The target is C-type lectin lectoxin-Lio2-like isoform X1, from Saccostrea cucullata; the sequence shown may be one domain of it.

Target: MYAKLQRLYFFFGTLIGIRICSEENYCPPNWKGFNGDCYNFLSDLHMNWQHARDYCRHRGSKLVEIESALEDKFIIQNVVAFNFTNNCFWLGGSNDEGRRNWSWVTSQKPFEYTNWGPGEPNHYLPNENCLNLLNDPLYHYVYYWNDQYCTRSCHLICEQPGNIEGSLVG

Starting minibinder: MKSIYEMLKEIKGKFKIEESPSGEIEYYVGNMKIPEDQFFLLAAFVKKRAQYKDDPEAFEKVLEKVDPEVLEEVRKLLEEVLKQ

Predicted structure:
């Protein structure tokens, strides 16, 4: 799709298809961009895991799925600003009941990249089948991947693709 | 007089999540219903103590690094839960 780039070049007086920059990631207001995707850190909302998944879905997005170390670093850097002890953010991963296999629920891919906290996942308490980022109450500002009861109320992070063509409108 | 290590050891395995007749989720440690945030605070400490099974001195050194206000909250919760 070159519509955005063609409008930019037309602004500089030519339609000859000269590209002046790389494609850029455009996101809705208050969403943060990374590597062609958009992320909404919904730190003013608390809900259980299923509601968090549905909330993102109903907005045309998904509960965030972290598939690389670079994406993980970006996510962690943005959540450390919310430094309340024992605070948590839901991620789009779950452990299918009775199967003990973690996967991303929207893409339906098993985990390849992981960043579990020390000793996680441990199944120490029964029915911890949902994935969150947890701010460790014993160490401040250390968010890590944690298995958790799906009933717990956490903040949430929605993810959606960036819209390069939609950026020309606004 | 019990240490936080010993109190956490006593409440392990006593964590329960129940659905009330009205459909609300209720959190218990033993027979005591507690707020959700307190439930998960205690659960985090129980999980951490389990990593230091058989080494209470090492666990006490971890506790020395915890925010004093958080540690005091945990101590009070443990004492209250264990009274029943």
């Amino acid at each position: 799709m070159y519509a955005k780039l063609q409008r930019l070049y037309f602004f500089f007086g030519t339609l000859i298809g000269i590209r002046i920059c790389s494609e850029e990631n455009y996101c809705p207001p208050n969403w943060k961009g990374f590597n062609g995707d958009c992320y909404n850190f919904l730190s003013d909302l608390h809900m259980n895991w299923q509601h968090a998944r549905d909330y993102c879905r109903h907005r045309g997005s998904k509960l965030v799925e972290i598939e690389s170390a670079l994406e993980d670093k970006f996510i962690i850097q943005n959540v450390v600003a919310f430094n309340f002890t024992n605070n948590c953010f839901w991620l789009g991963g779950s452990n299918d009941e009775g199967r003990r296999n973690w996967s991303w629920v929207t893409s339906q891919k098993p985990f390849e990249y992981t960043n579990w906290g020390p000793g996680e996942p441990n199944h120490y308490l029964p029915n911890e089948n949902c994935l969150n980022l947890l701010n460790d109450p014993l160490y401040h500002y250390v968010y890590y991947w944690n298995d958790q009861y799906c009933t717990r109320s956490c903040h949430l992070i929605c993810e959606q693709p960036g819209n390069i063509e939609g950026s020309l409108v606004g | 007089m019990k240490s936080i290590y010993e109190m956490l050891k006593e409440i392990k395995g006593k964590f329960k999540i129940e659905e009330s007749p009205s459909g609300e989720i209720e959190y218990y440690v033993g027979n005591m219903k507690i707020p959700e945030d307190q439930f998960f605070l205690l659960a985090a400490f129980v999980k951490k103590r389990a990593q230091y099974k058989d080494d209470p001195e090492a666990f006490e050194k971890v506790l020395e690094k915890v925010d004093p206000e958080v540690l005091e909250e945990v101590r009070k919760l443990l004492e209250e839960v264990l009274k029943q």

Structures and outcomes alike are computed here, not measured: the effect of each substitution is inferred from how a structure prediction model scores the interface.

## Val66 to Glu

The starting design serves as the first reference. This design replaces Val66, in a loop of the binder, with Glu, and is predicted to bind more weakly than the reference. Val66 rests against the target's Leu138. Glu66 leaves that residue, lies against Pro137 and hydrogen-bonds to Tyr141, while the binder's Leu41 loses its own contact with Pro137. The likely reason is that a charged side chain is a poor substitute for a greasy one beside Leu138. The reference is kept.

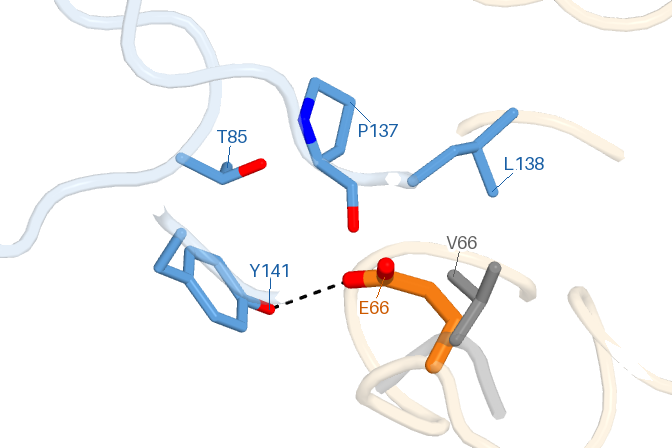
Val66 to Glu, with the old side chain in gray, the new one in orange, and the target's Thr85, Pro137, Leu138 and Tyr141 in blue. These views use one predicted model apiece and draw its polar contacts as dashes; the text counts only contacts that most of the models share.

## Phe15 to Leu, Tyr27 to Leu, Ala43 to Val

Two substitutions fall in the binder's strands, at Phe15 and Tyr27, and one in helix 2, at Ala43. Together they are predicted to destabilize the complex strongly, and the reference stands. Phe15 loses its contact with the target's Leu125. Tyr27 had hydrogen-bonded to Thr151, both to its backbone and to the residue itself; Leu27 has no polar group to do so, which probably contributes. Val43 does gain a contact with Leu125, but the design as a whole does not benefit.

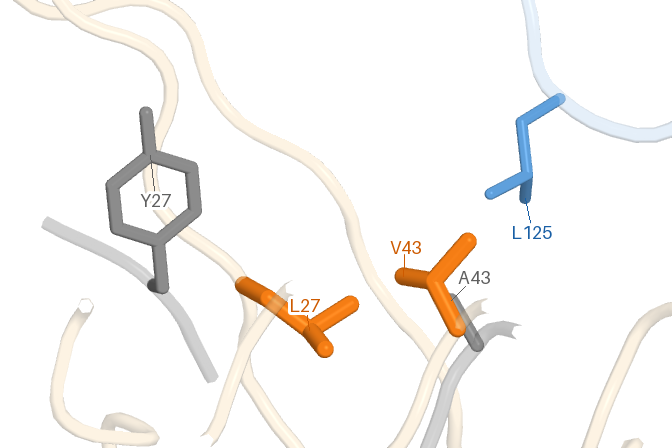
Tyr27 to Leu and Ala43 to Val, with the old binder laid onto the new pose and the target's Leu125 shown.

## Phe40 to Leu

This single substitution sits in helix 2 of the binder. By the model, the design is far less likely to bind, so the reference does not change. Phe40 lies against the target's Gln148, Tyr149 and Arg152. With Leu40 the model no longer places the binder confidently, so no replacement contacts can be read. Leucine is also greasy, which suggests that the broad aromatic ring is what this spot needs.

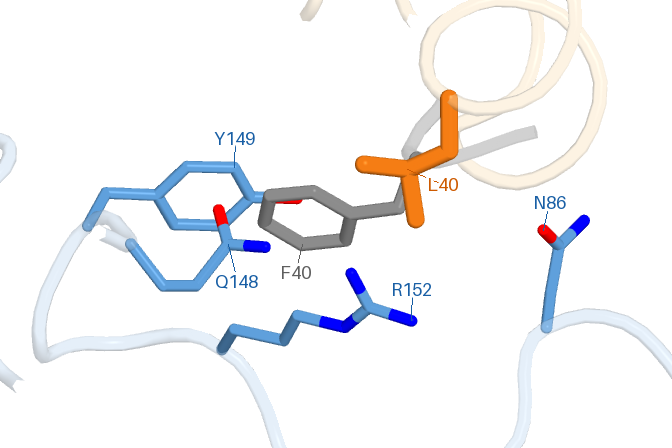
Phe40 to Leu, with the target's Asn86, Gln148, Tyr149 and Arg152.

## Ile25 to Ser

Here a strand residue of the binder changes from large and greasy to small and polar. The score hardly moves, and the reference is retained. Ile25 lies against the target's Thr151, which Ser25 only grazes. Nearby, the binder's Lys47 trades a contact with Tyr124 for one with Glu128. The side chain at position 25 therefore seems to contribute little by itself.

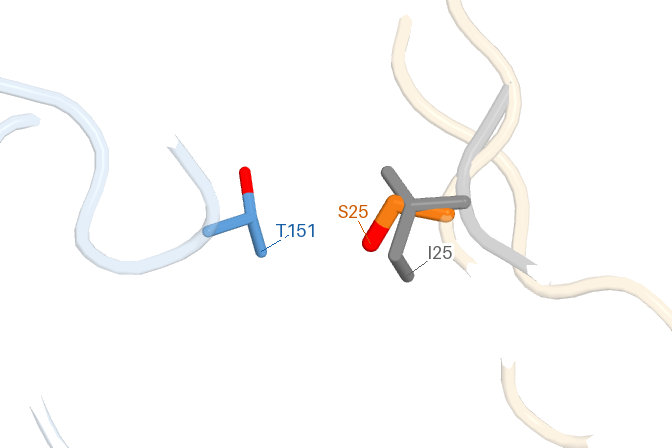
Ile25 to Ser, with the target's Thr151.

## Ala44 to Gln

Ala44, in helix 2 of the binder, becomes the longer, polar Gln. The design is superior to the reference by the score, and becomes the new reference. Ala44 touches the target's Pro137. Gln44 instead lies against Leu134 and Asp136 and hydrogen-bonds to Asp136. Since nothing else was substituted, the gain belongs to this change, plausibly because a polar amide suits an acidic neighbor. The binder's Leu41 also moves from Pro137 to Asn86, and its Asp67 now touches Tyr141.

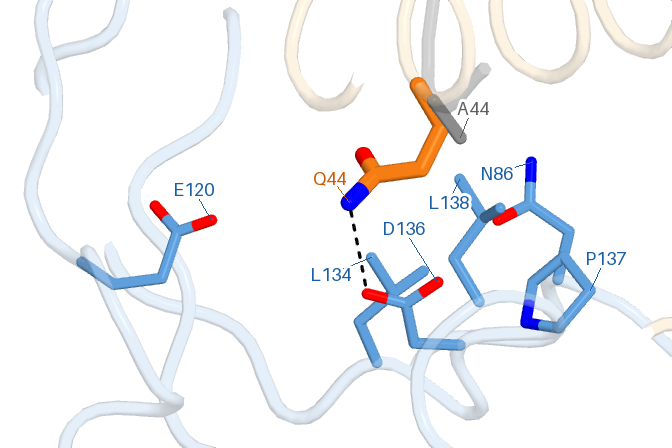
Ala44 to Gln, with the target's Asn86, Glu120, Leu134, Asp136, Pro137 and Leu138.

## Glu18 to Lys, Ala43 to Ile, Val62 to Leu

These substitutions fall in strand 1, helix 2 and helix 3 of the binder. Predicted affinity increases, and the design is carried forward as the reference. Position 18 has no lasting contact with the target before or after. Ala43 only brushes the target's Leu125, whereas Ile43 lies against both Leu125 and Tyr149. Val62 grazes Leu138, and Leu62 settles against it. Larger greasy side chains probably cover these greasy and aromatic neighbors better, though the substitutions were not tested separately.

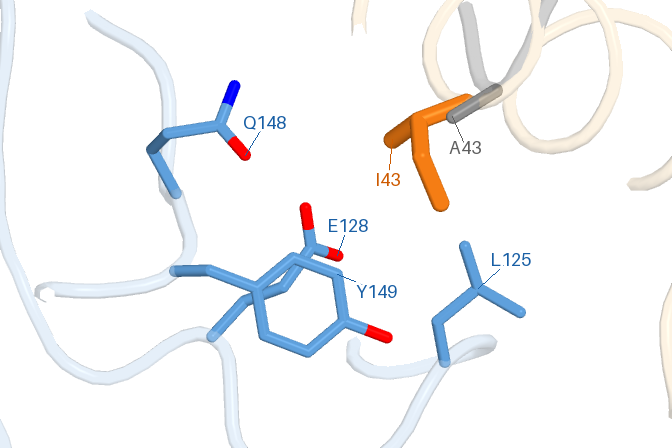
Ala43 to Ile, with the target's Leu125, Glu128, Gln148 and Tyr149.

## Lys12 to Ala, Lys48 to Ala, Ala50 to Gln, Gln51 to Arg

One substitution lies in helix 1 of the binder and the others in helix 2. The design is predicted to stabilize the complex relative to the reference, and takes its place. Positions 12 and 50 stay against the target's Tyr124, and position 48 stays against Leu138. The clearest change is at position 51. Gln51 hydrogen-bonds to the backbone of Pro118 and to Glu120; Arg51 keeps the first bond, forms a salt bridge with Glu120 and adds a hydrogen bond to Tyr139. Its positive charge near an acidic residue may account for part of the gain, but no variant isolates it.

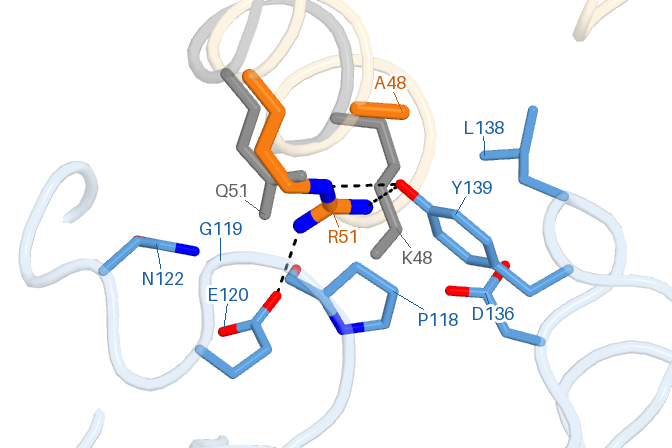
Gln51 to Arg and Lys48 to Ala, with the target's Pro118, Gly119, Glu120, Asn122, Asp136, Leu138 and Tyr139.

## Ile17 to Pro, Gln44 to Ala, Ala48 to Lys

This design changes strand 1 of the binder and two positions in helix 2. It is far inferior to the reference by the score, and is not kept. Pro17 still touches the target's Tyr149. Ala44 loses the hydrogen bond to Asp136 and returns to Pro137. Lys48 leaves Leu138 for a salt bridge with Glu120, and Arg51 gains one with Asp136. The whole binder also settles differently on the target. New salt bridges evidently do not make up for the disturbance, whose source cannot be assigned to one substitution.

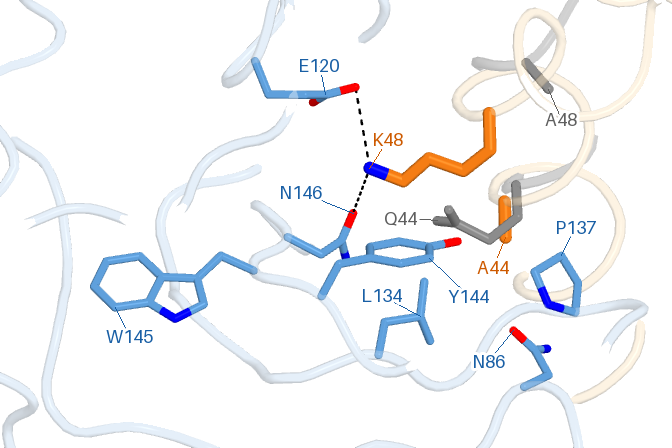
Gln44 to Ala and Ala48 to Lys, with the target's Asn86, Glu120, Leu134, Pro137, Tyr144, Trp145 and Asn146.

## Ile25 to Thr, Leu41 to Val, Ile43 to Met, Phe45 to Gly

One strand position and three in helix 2 of the binder are altered. Predicted affinity decreases sharply, leaving the reference in place. Thr25 stays against the target's Thr151, and Met43 against Leu125 and Tyr149. Val41 loses the slight touches that Leu41 makes with Thr85, Asn86 and Pro137. Phe45 rests on Leu138, and Gly45 touches nothing. Glycine has no side chain to cover that greasy residue, a probable part of the loss.

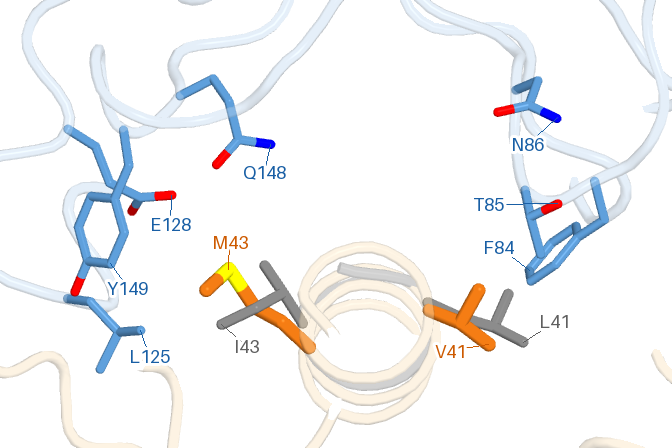
Ile43 to Met and Leu41 to Val, with the target's Phe84, Thr85, Asn86, Leu125, Glu128, Gln148 and Tyr149.

## Lys47 to Arg

A helix 2 residue of the binder changes while its positive charge is preserved. The design is nevertheless predicted to bind more weakly, and the reference remains. Lys47 forms salt bridges with the target's Glu120, Glu128 and Asp147, and hydrogen-bonds to Asn146 and to the backbone of Asp147. Arg47 keeps all of these except the salt bridge with Glu120, and it also loses contact with Leu125. Charge alone therefore seems insufficient: the larger, differently shaped arginine appears to fit this pocket less well.

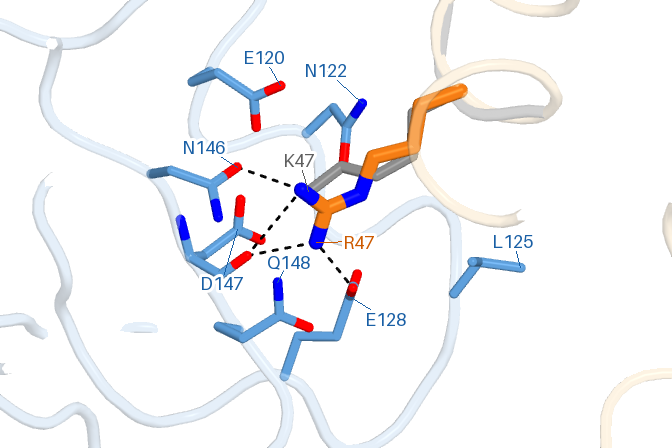
Lys47 to Arg, with the target's Glu120, Asn122, Leu125, Glu128, Asn146, Asp147 and Gln148.

## Ile25 to Ser, Tyr27 to His, Phe45 to Leu, Arg51 to Leu

Two strand positions and two in helix 2 of the binder change together. By the model, this design is much less likely to bind, and it is set aside. His27 makes none of Tyr27's hydrogen bonds to the target's Thr151. Leu45 shifts from Leu138 to Pro137. Leu51 barely reaches Pro118, giving up the salt bridge with Glu120 and the hydrogen bond to Tyr139. The binder's placement changes too. An uncharged leucine cannot pair with Glu120, which may explain some of the drop.

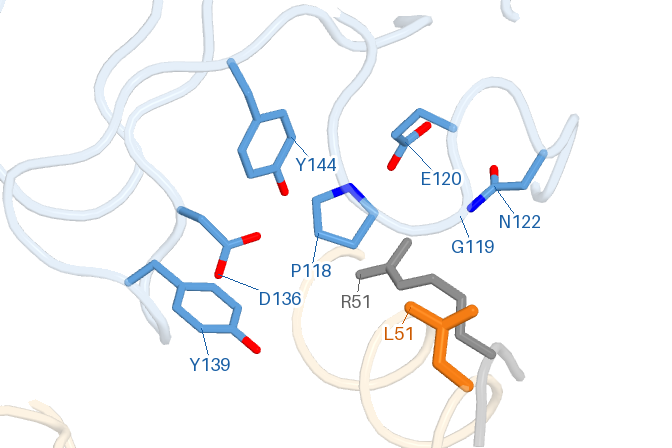
Arg51 to Leu, with the target's Pro118, Gly119, Glu120, Asn122, Asp136, Tyr139 and Tyr144.

## Tyr27 to Leu, Leu41 to Trp, Phe45 to Leu, Gln50 to Arg

Strand 2 of the binder changes at one position and helix 2 at three. The combination is predicted to destabilize the complex severely, so the reference holds. It puts at risk Tyr27's hydrogen bonds to the target's Thr151, Phe45's contact with Leu138 and Gln50's with Tyr124. The model gives no trustworthy placement for the new binder, so the fate of these contacts, and the share of each substitution, stays unknown.

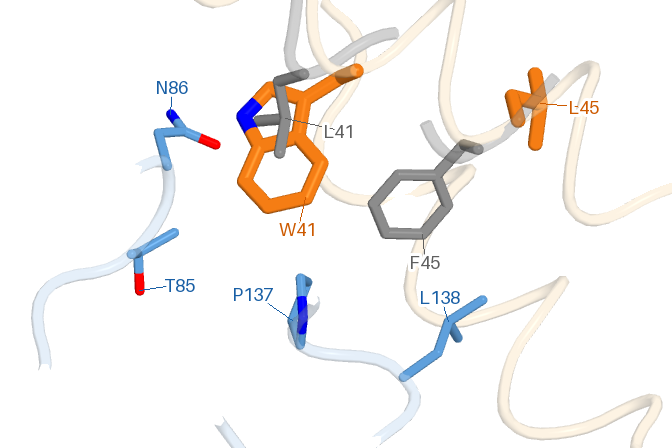
Leu41 to Trp and Phe45 to Leu, with the target's Thr85, Asn86, Pro137 and Leu138.

## Val70 to Ile

This substitution adds a little greasy bulk in helix 4 of the binder. The design scores about level with the reference, which is retained. Val70 lies against the target's Thr85; Ile70 does too, and also reaches Pro137 and Tyr141. The added contacts do not translate into a better prediction, and nothing in them explains why.

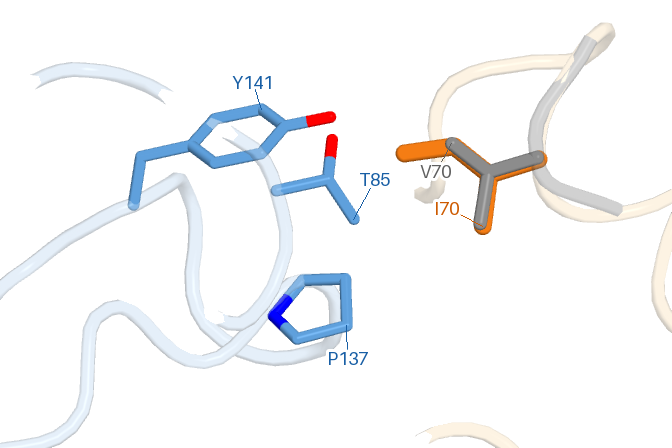
Val70 to Ile, with the target's Thr85, Pro137 and Tyr141.

## Lys76 to Arg

One positively charged residue replaces another in helix 4 of the binder. The prediction is essentially unchanged, and the reference stays. Neither Lys76 nor Arg76 has a lasting contact with the target, so a swap that also preserves charge would be expected to matter little.

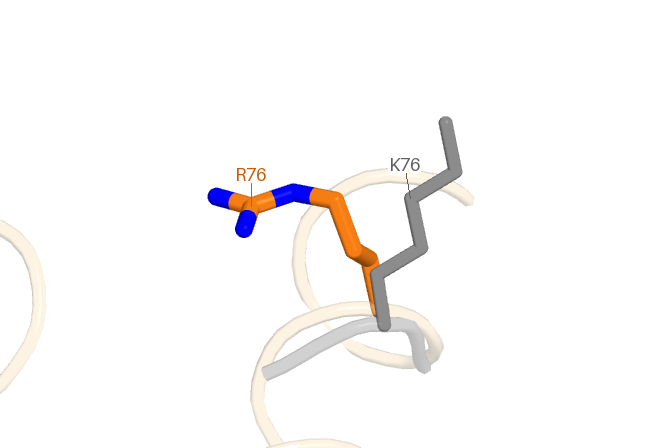
Lys76 to Arg, with no target residue close enough to be drawn.

## Glu36 to Lys, Leu41 to Ile, Phe45 to His, Leu63 to Ile

Three of these positions are in helix 2 of the binder and one is in helix 3. The design is predicted to bind far more weakly, and goes no further. In the reference, Glu36 hydrogen-bonds to the backbone of the target's Ser153, Phe45 rests on Leu138, and Leu41 and Leu63 make only slight contacts. The new binder has no reliable modelled position, so the contacts cannot show which change does the harm.

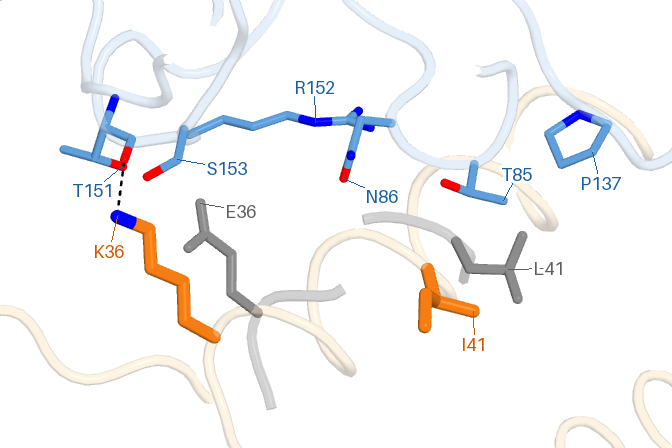
Glu36 to Lys and Leu41 to Ile, with the target's Thr85, Asn86, Pro137, Thr151, Arg152 and Ser153.

## Ala12 to Pro, Phe40 to Gln, Leu62 to Asp, Leu63 to Ile

The substitutions are spread over helices 1, 2 and 3 of the binder. The score falls a long way, and the reference is unchanged. Gln40 hydrogen-bonds to the target's Gln148, Tyr149 and Arg152, yet the hydrogen bond from the backbone of residue 40 to Asn86 disappears. Asp62 exchanges contact with Leu138 and Tyr139 for a hydrogen bond to Tyr139. Tyr27 and Gln44 lose their hydrogen bonds to Thr151 and Asp136. Polar groups seem poor replacements for greasy and aromatic surface here, although the effects cannot be separated.

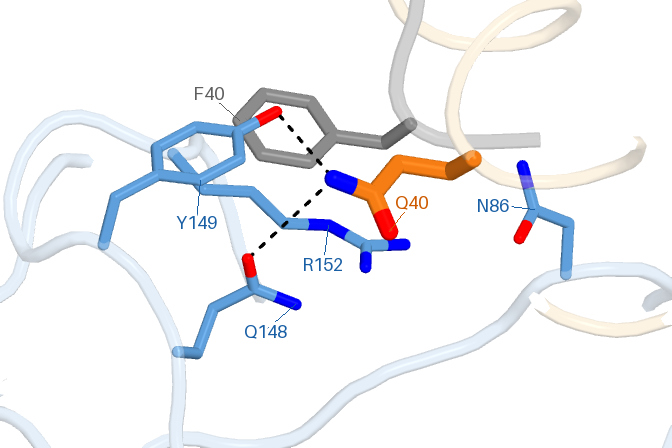
Phe40 to Gln, with the target's Asn86, Gln148, Tyr149 and Arg152.

## Ala12 to Glu, Lys47 to Gln, Leu62 to Phe, Val66 to Arg

Helices 1, 2 and 3 of the binder and a loop each change once. The complex is predicted to be much less stable, and the reference survives. Gln47 loses every salt bridge and hydrogen bond of Lys47, keeping faint touches on the target's Glu120, Asn122 and Tyr124. Phe62 and Arg66 both hold on to Leu138. The binder shifts, and Tyr27 loses its hydrogen bond to the backbone of Thr151. Removing a positive charge from an acidic patch is a likely contributor, among others.

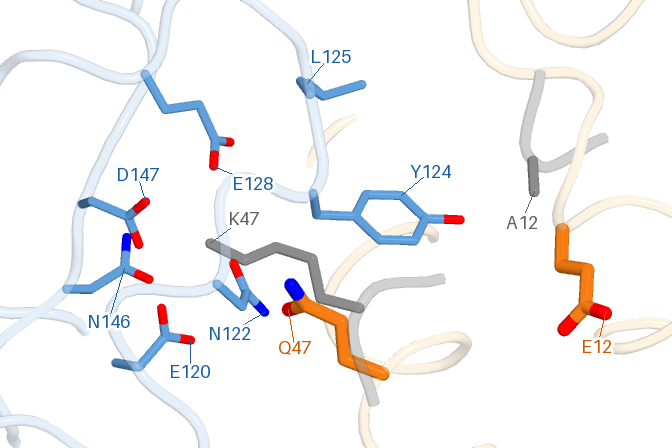
Lys47 to Gln and Ala12 to Glu, with the target's Glu120, Asn122, Tyr124, Leu125, Glu128, Asn146 and Asp147.

## Ala12 to Tyr, Phe39 to Asp, Leu63 to Phe

These substitutions fall in helices 1, 2 and 3 of the binder. The design is heavily disfavored by the model, and the reference stays. Ala12 rests against the target's Tyr124 and Phe39 against Tyr149, while Leu63 only grazes Leu138. No dependable pose emerges for the variant. Swapping an aromatic ring for a charged group at position 39 may be costly, but its effect is not isolated.

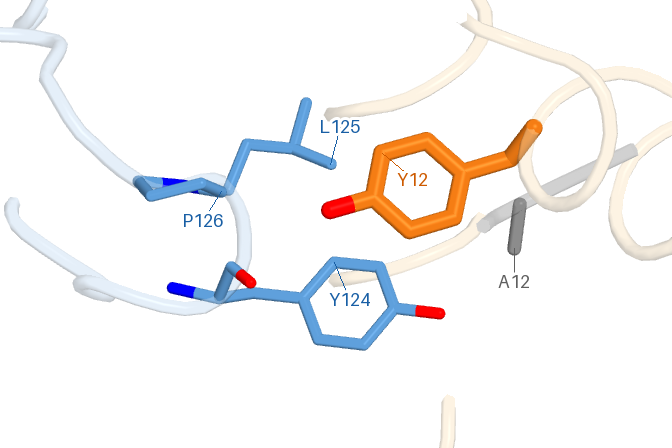
Ala12 to Tyr, with the variant laid onto the earlier design's pose and the target's Tyr124, Leu125 and Pro126 shown.

## The best design and what the target wants

The overall best is the reference that emerged from the substitutions at positions 12, 48, 50 and 51, on top of those at 18, 43, 44 and 62. It is predicted to bind far more tightly than the starting design.

Final design: MKSIYEMLKEIAGKFKIKESPSGEIEYYVGNMKIPEDQFFLLIQFVKARQRYKDDPEAFEKLLEKVDPEVLEEVRKLLEEVLKQ

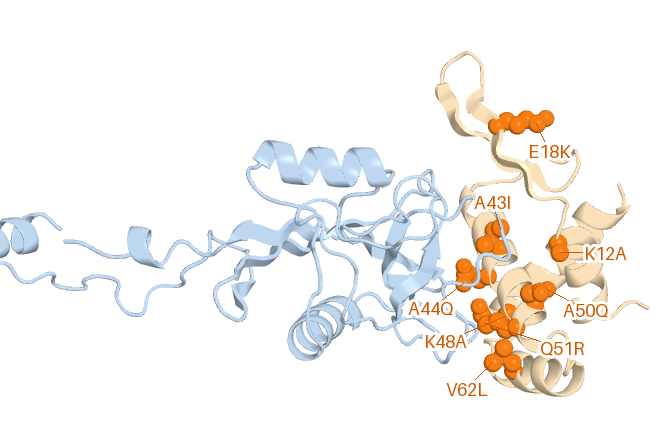
The whole final complex, with the target in pale blue, the binder in pale orange, and the side chains that differ from the start as orange spheres.

The predictions favor a binder whose helix 2 carries most of the interface. Position 47 wants lysine, facing the target's Glu120, Glu128 and Asp147; arginine alone is worse, and glutamine appears only in a poor combination. Position 40 wants phenylalanine beside Gln148, Tyr149 and Arg152, since leucine alone is very damaging. Glutamine at 44 is favored near Asp136, on the evidence of a single substitution.

Other preferences are less certain because changes came together. Arginine at 51 suits Glu120 and Tyr139, isoleucine at 43 suits Leu125 and Tyr149, and leucine at 62 suits Leu138. Tyr27, Phe39 and Phe45 are best left alone, as every design that alters them fares far worse, always alongside other changes. Small alanines at 12 and 48 belong to the best design, but their own effects are unknown.

What to avoid is a charge in place of Val66: glutamate alone is worse. Positions 25, 70 and 76 tolerate the single substitutions tried. Finally, added contacts are no guarantee of a better prediction, as Ile70 and the salt bridges of Lys48 show.